User: The target is a Knr4/Smi1-like domain-containing protein from Bacillales, possibly a single domain of it. Where does my 69-residue minibinder sit on it?

Target: MVEEGSIVKRTLDSLKKRLEENGNIIQIQVEEGYLSRVECTFNPPASDEEIKDFEKKTGLILPNDYKEFLKISNGCRLFDDIESGGEIELYSLEQIIEYNEYNDEFEGCYDIAYIYQDNIVINSKYVIEKKKNYLFWKGHIDQFEEAIPLEMNFELWLDRFIISSGTKFWSWSIYTAENYYELS

Starting binder: SEEMMKAIREFVKMVGKARQFTPDEAEQHVEIYANKVRAGDLTTRTLVRLAALRVVRAEKRAARKANGQ

This is the structural model for those sequences.
Amino acid sequence: MVEEGSIVKRTLDSLKKRLEENGNIIQIQVEEGYLSRVECTFNPPASDEEIKDFEKKTGLILPNDYKEFLKISNGCRLFDDIESGGEIELYSLEQIIEYNEYNDEFEGCYDIAYIYQDNIVINSKYVIEKKKNYLFWKGHIDQFEEAIPLEMNFELWLDRFIISSGTKFWSWSIYTAENYYELS
Amino acid sequence: SEEMMKAIREFVKMVGKARQFTPDEAEQHVEIYANKVRAGDLTTRTLVRLAALRVVRAEKRAARKANGQ
């Protein structure tokens, strides 16, 4: 029987093992094609109390597979270039509250990550309705109603994101559909 | 007016959100939105976003200059 969020642990254990075997600095190929030497920083786990208090305070719904991430790491930075830094941040519970302060309310949506000018979004309404594909993405300054379905949950998204070494695979679909005419 | 108050609230929100950009990202977004305006997009949303982005770009340029002394 597969538990919700079990992929999160396997994904993070594999990444941490790769980091440990390479002195905590690994090489990745970025979308621009060049190699980058990167590190990851994992925050301490969120307690069950912190998770419960967040939901109570905000009224936002944390999906079960996403809670498994928070119980391993209450936010993290992934694939930060060791010289220039990076722009891949999965938010802690405190950061979710802080960084969503300026967002309009829409279906209980909230940003959980900042990745090179994009946000990854959880839609609480989808979670309440038990829709497994509850993730969306948007440009950072876009409104939640402009967000585009990712068609996946958190644990699958994270696994693909890490396997791809932090590429924005979701933007490839939009790039090929809308930009193809303009580039031709 | 009510329309003006909506625009002010949106502006404040956009400044807060745009402050999460790096300096380079702020530069890129100013250019994106300036280009939208040049292409004829004069919607309140686009104009407010451009204005907020210019404020943030100015803040980051000033911080970069102060840190470079």

Advisor: It covers a site built largely from loops, including the target's Tyr102 to Asp104, Gln117 and His140 to Gln143, with several acidic side chains nearby. All structures and binding effects here are computed, and would need confirming by experiment.

User: In the first trial, does arginine in place of Lys17, with isoleucine in place of Phe21, gain affinity?

Advisor: The binder's Lys17, in helix 1, contacts the target's Tyr102, Asn103, His140 and Ile141. Phe21, in the following loop, rests against the target's Tyr114, Gln117, His140 and Ile141. Predicted affinity falls, so the start remains the parent sequence, the best design so far. No reliable pose emerges, and neither substitution can be blamed alone.

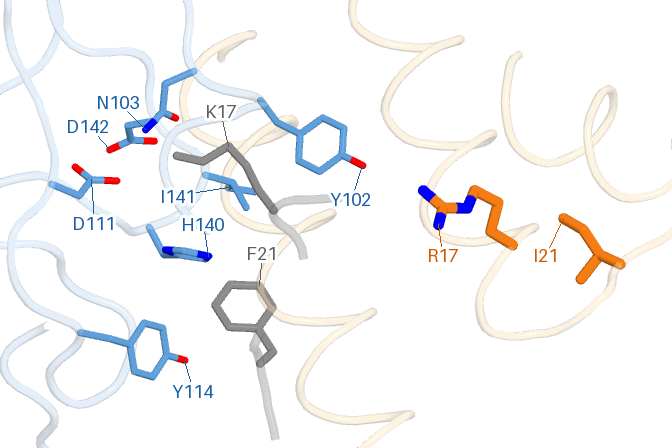
Arginine in place of Lys17 and isoleucine in place of Phe21, overlaid on the parent pose, with old side chains gray, new ones orange and target residues, including His140 and Ile141, blue. Here and below, any dashes link polar atoms that lie close in one sampled model; the text goes by what most predictions agree on, which may be fewer bonds.

User: Arg49, in binder helix 3, forms salt bridges with the target's Asp142 and Glu146. Would histidine in its place leave binding unaffected?

Advisor: Yes, predicted binding is essentially unaffected, and the parent sequence stays. His49 only grazes the target's Ile141, suggesting that those bridges contribute little.

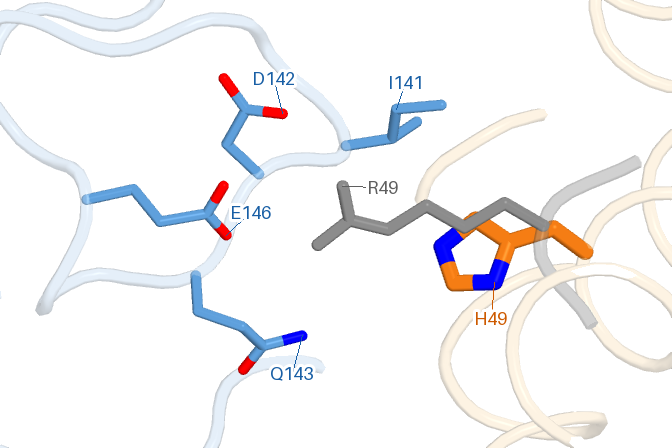
Histidine in place of Arg49, beside the target's Ile141, Asp142 and Glu146.

User: Predict how leucine in place of Lys17, which hydrogen-bonds to the target's Asn103, affects complex formation.

Advisor: Complex formation is predicted to be disfavoured. There is no dependable pose to inspect, but leucine's hydrocarbon side chain cannot supply that hydrogen bond, which may matter.

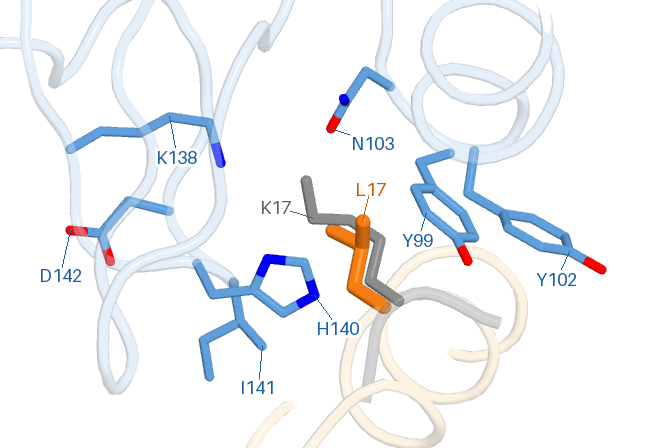
Leucine in place of Lys17, near the target's Tyr102, Asn103 and His140.

User: Is binding preserved with glutamine in place of that same Lys17?

Advisor: No, predicted binding is reduced, again with an uncertain pose. Glutamine can form hydrogen bonds, so polarity alone seems insufficient here.

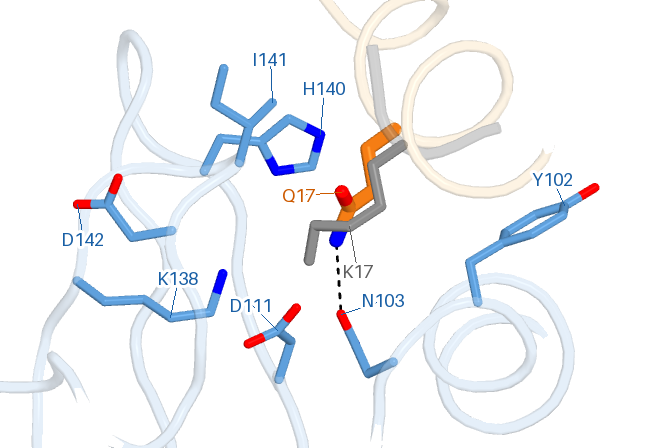
Glutamine in place of Lys17, near the target's Asn103, Asp111 and His140.

User: Glu25, in binder helix 2, hydrogen-bonds to the target's Tyr114, touches Gln117 and lies near Glu87. Should serine in its place bind worse than the parent sequence?

Advisor: No, it is predicted to bind better, and Ser25 is carried forward. It touches and hydrogen-bonds to the target's Gln117. A small neutral side chain probably relieves repulsion from Glu87 while still offering a polar contact.

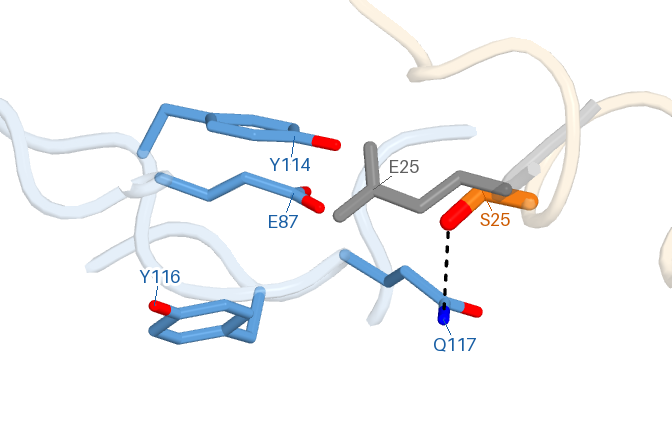
Serine in place of Glu25, with the target's Glu87, Tyr114 and Gln117.

User: Is asparagine in place of Gln20 a gain-of-affinity substitution?

Advisor: Gln20, in binder helix 1, hydrogen-bonds to the target's Tyr91 and His140 and leans on Tyr99. Predicted affinity drops sharply, and the variant cannot be placed reliably. Asparagine is one carbon shorter, so its amide may fall short of those partners.

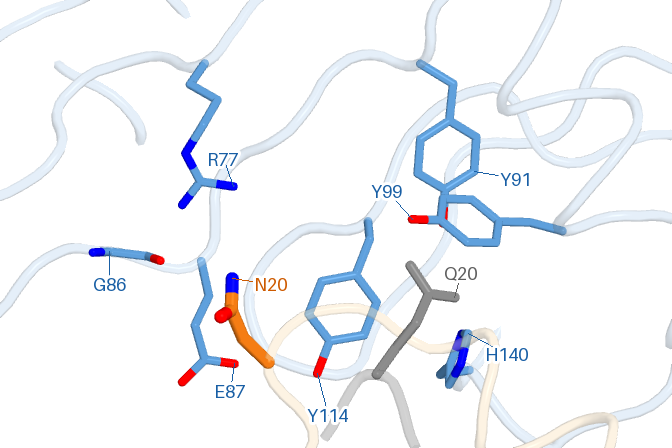
Asparagine in place of Gln20, overlaid on the parent pose near the target's Tyr91, Tyr99 and His140.

User: Arg45, in binder helix 3, now just brushes the target's Glu146. Would methionine in its place leave binding unaffected?

Advisor: Yes, modelled binding is about the same, so Arg45 stays. Met45 grazes the target's Gln143, while the binder's Lys17 trades contacts with the target's Ile141 and Asp142 for a salt bridge to Asp111. Position 45 appears peripheral.

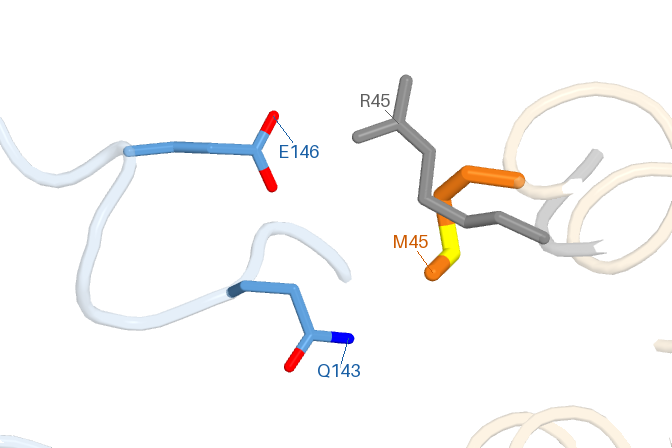
Methionine in place of Arg45, beside the target's Gln143 and Glu146.

User: Lys13, in binder helix 1, lies against the target's Tyr102 and pairs with Asp104. Predict the outcome of arginine in its place.

Advisor: Complex formation is predicted to be strongly favoured, and Arg13 joins the parent sequence. It hydrogen-bonds to the backbone of the target's Ile141 and rests on Gln143, probably helped by its longer reach and broad guanidinium group. The binder's Lys17 also exchanges contacts with the target's Ile141 and Asp142 for Asn103 packing and an Asp111 salt bridge, while Gln20 loses its bond to the target's Tyr91.

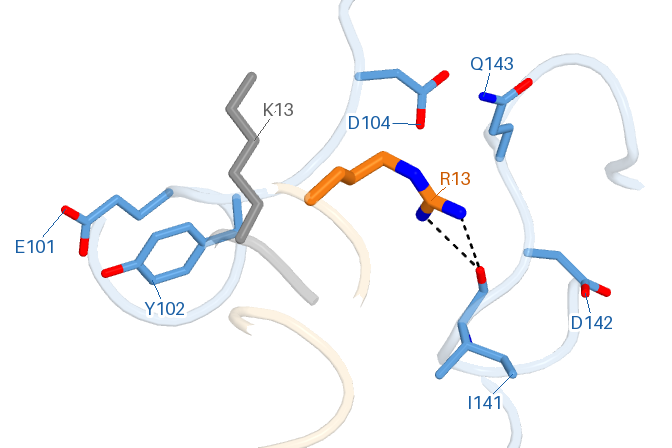
Arginine in place of Lys13, with the target's Tyr102, Asp104, Ile141 and Gln143.

User: Glu10, in binder helix 1, hydrogen-bonds to the target's Gln143. Is binding preserved with valine in its place?

Advisor: No, it is predicted to weaken. Val10 finds no lasting contact, and Arg13 loses its hold on the target's Ile141 and Gln143, although the binder's Lys17 and Thr22 gain hydrogen bonds. Glu10 may help position Arg13, one helical turn away.

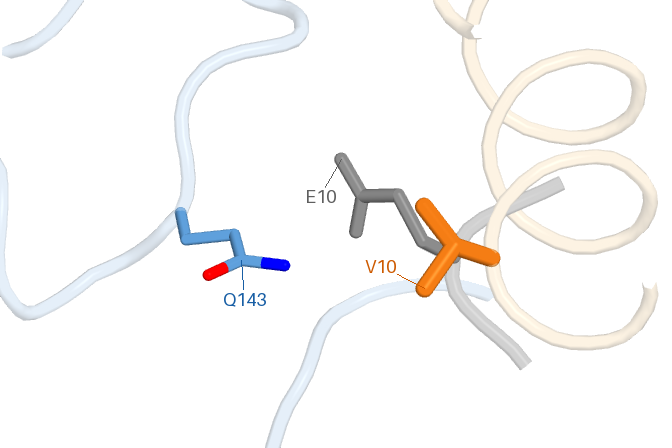
Valine in place of Glu10, beside the target's Gln143.

User: Should isoleucine in place of Glu10, with asparagine in place of Lys17, bind worse than the parent sequence?

Advisor: Glu10 bonds to the target's Gln143, and Lys17 now engages the target's Tyr102, Asn103, Asp111 and His140. The variant is predicted to bind far worse and has no trustworthy pose. Losing both sets of polar contacts could explain this, though their shares cannot be separated.

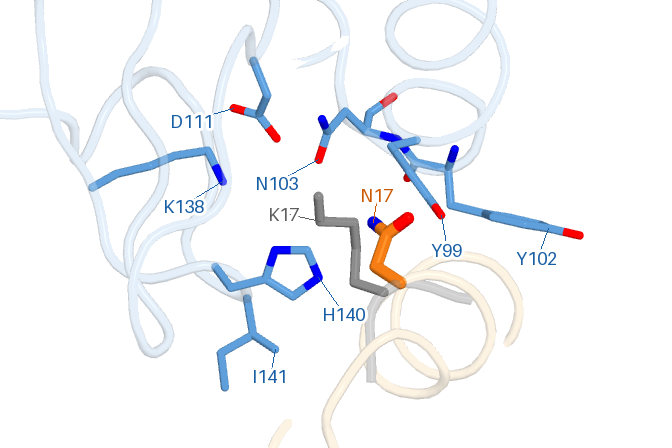
Asparagine in place of Lys17, overlaid on the parent pose near the target's Asn103, Asp111 and His140.

User: Does threonine in place of Lys17, the partner of the target's Asp111, gain affinity?

Advisor: No, it reduces predicted affinity. Thr17 keeps packing and a backbone hydrogen bond with the target's His140, but misses Tyr102, Asn103 and Asp111. It likely lacks the necessary length and charge, and new contacts from the binder's Gln20 and Thr22 do not compensate.

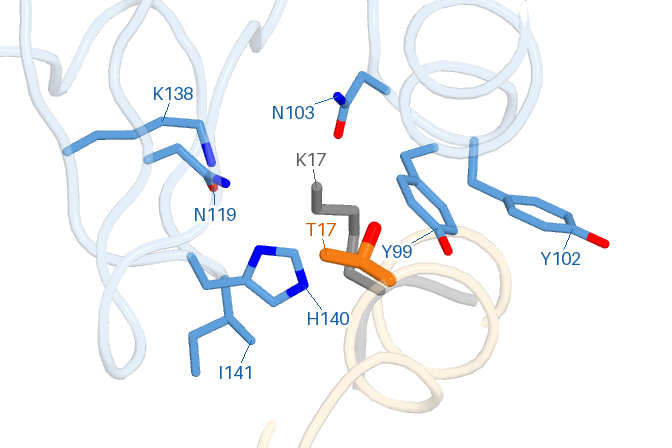
Threonine in place of Lys17, near the target's Tyr102, Asn103 and His140.

User: Would serine in place of Thr22, with tyrosine in place of Arg49, leave binding unaffected?

Advisor: Thr22, in the binder's loop, skims the target's Glu87, while Arg49 bridges to the target's Asp142 and Glu146. Binding is expected to drop. Ser22 hydrogen-bonds to Glu87, but Tyr49 only brushes the target's Ile141 and Gln143, and the binder's Arg13 comes away from Gln143. Either substitution could be responsible.

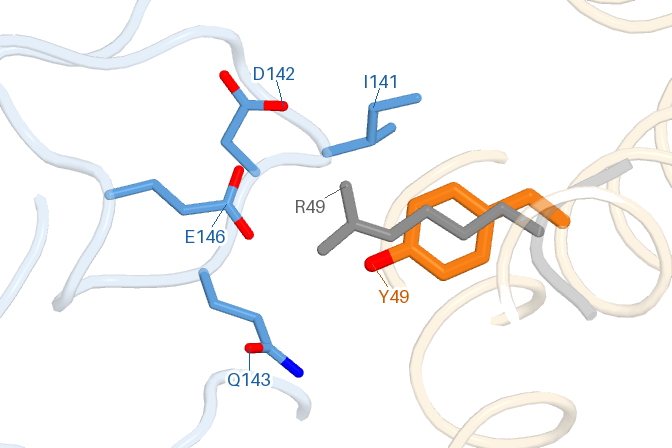
Tyrosine in place of Arg49, with the target's Ile141, Asp142, Gln143 and Glu146.

User: Tyr33, in binder helix 2, sits against the target's Ile141. Predict the outcome of methionine in its place.

Advisor: Complex formation is predicted to be disfavoured. Met33 scarcely reaches Ile141, suggesting that a broad, rigid ring covers this hydrophobic side chain better than a flexible chain does.

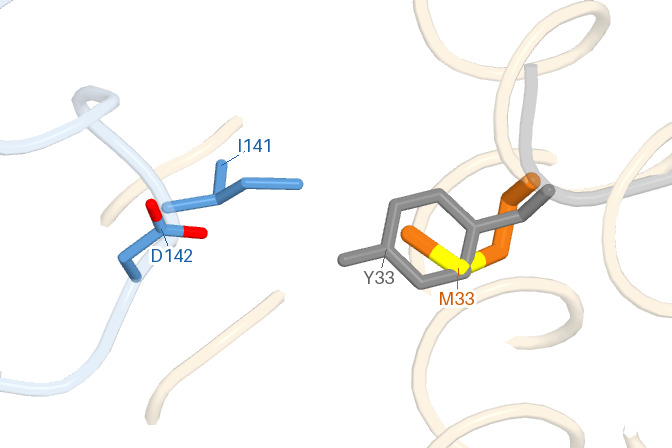
Methionine in place of Tyr33, beside the target's Ile141 and Asp142.

User: Is binding preserved with histidine in place of Arg13 and lysine in place of Gln20?

Advisor: Arg13 contacts the target's Ile141 and Gln143, and Gln20 the target's Tyr99 and His140. Predicted binding is reduced. His13 instead meets the target's Tyr102 and Asn103, while Lys20 pairs with the target's Glu89 and touches Tyr114 and His140. Among other shifts, the binder's Glu10 loses its bond to Gln143. The new contacts seem a poor exchange, though neither substitution is tested alone.

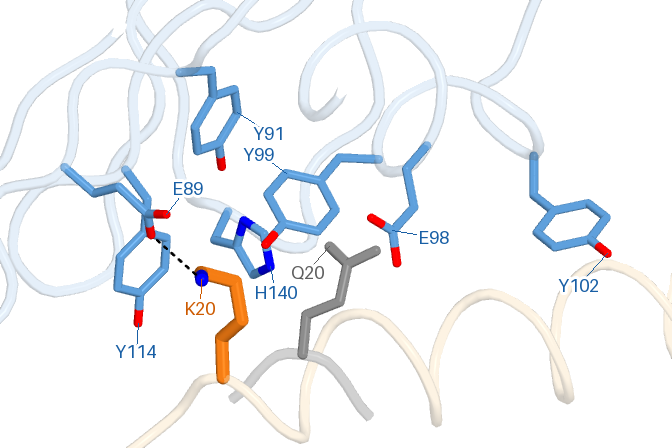
Lysine in place of Gln20, with the target's Glu89, Tyr99, Tyr114 and His140.

User: Should aspartate in place of Ser25, with lysine in place of Arg49, bind worse than the parent sequence?

Advisor: Ser25 bonds to the target's Gln117, and Arg49 to the target's Asp142 and Glu146. Yes, predicted binding is worse. Lys49 keeps both bridges, while Asp25 bonds to the target's Tyr114 but returns negative charge beside Glu87. The binder's Arg13, Met14 and Tyr33 also lose contacts with the target's Ile141. Repulsion would fit the Glu25 result, but this trial does not isolate it.

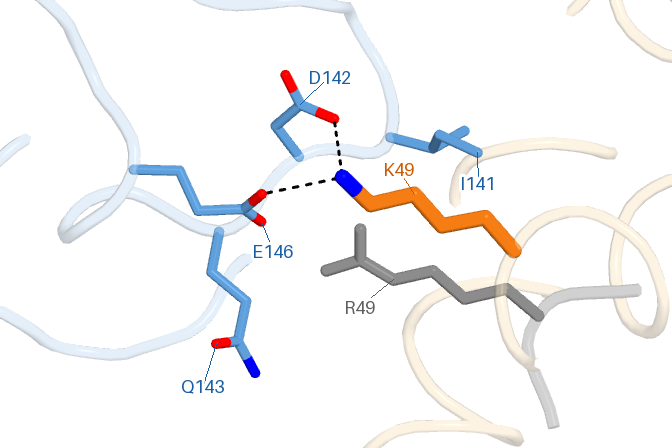
Lysine in place of Arg49, beside the target's Ile141, Asp142 and Glu146.

User: Does valine in place of Met14, with alanine in place of Gly16, gain affinity?

Advisor: In binder helix 1, Met14 rests on the target's Ile141 and Gly16 hardly meets the target's Tyr102. Yes, predicted affinity improves, and both substitutions are kept. Val14 retains the Ile141 contact and Ala16 settles against Tyr102, which the binder's Lys17 releases. The binder's Thr22 and Arg45 also gain contacts. Alanine may add packing and steady the helix, but the gain belongs to the pair.

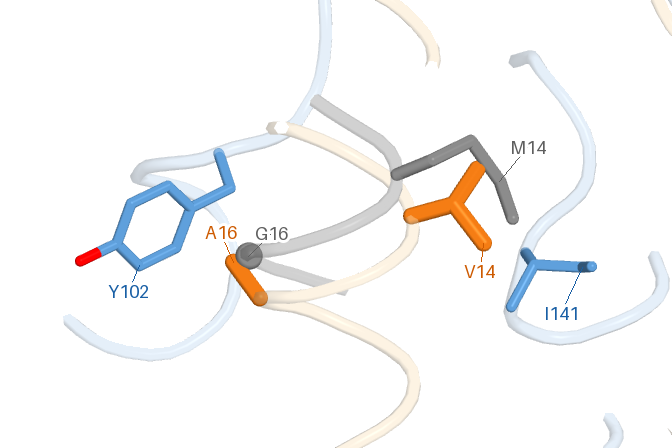
Valine in place of Met14 and alanine in place of Gly16, with the target's Tyr102 and Ile141.

User: Which design ranks best overall?

Advisor: The one with Arg13, Val14, Ala16 and Ser25, which has a confidently modelled interface and is predicted to bind far better than the start: SEEMMKAIREFVRVVAKARQFTPDSAEQHVEIYANKVRAGDLTTRTLVRLAALRVVRAEKRAARKANGQ

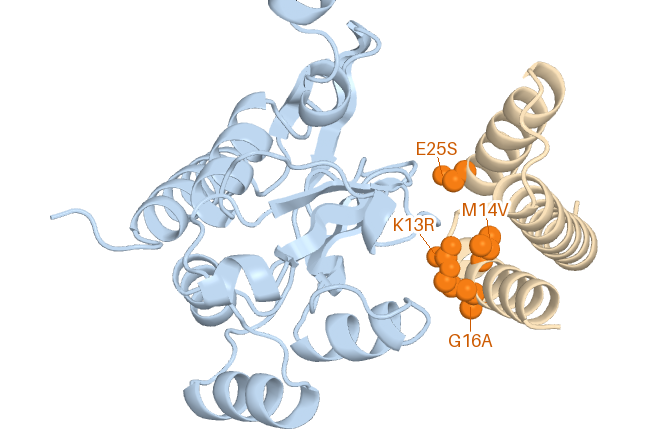
The whole final complex, with the target pale blue, the binder pale orange and side chains that differ from the start as orange spheres.

User: What does this target want from a binder?

Advisor: The predictions favour hydrophobic cover for the target's Ile141, supplied by the binder's Val14, Phe21, Tyr33 and Leu53, with tyrosine preferred over methionine at 33. Along binder helix 1, they favour long polar side chains: Glu10 for the target's Gln143, Arg13 for its Ile141 backbone, Lys17 for its Asn103 and Asp111, and Gln20 for its His140. Small neutral serine suits binder position 25, and Ala16 is favoured together with Val14.

Binder positions 45 and 49 each tolerate a substitution that makes no salt bridge, so their charges seem secondary. The predictions argue against replacing Lys17, shortening Gln20, making position 10 hydrophobic, or putting an acidic side chain at position 25, beside the target's Glu87.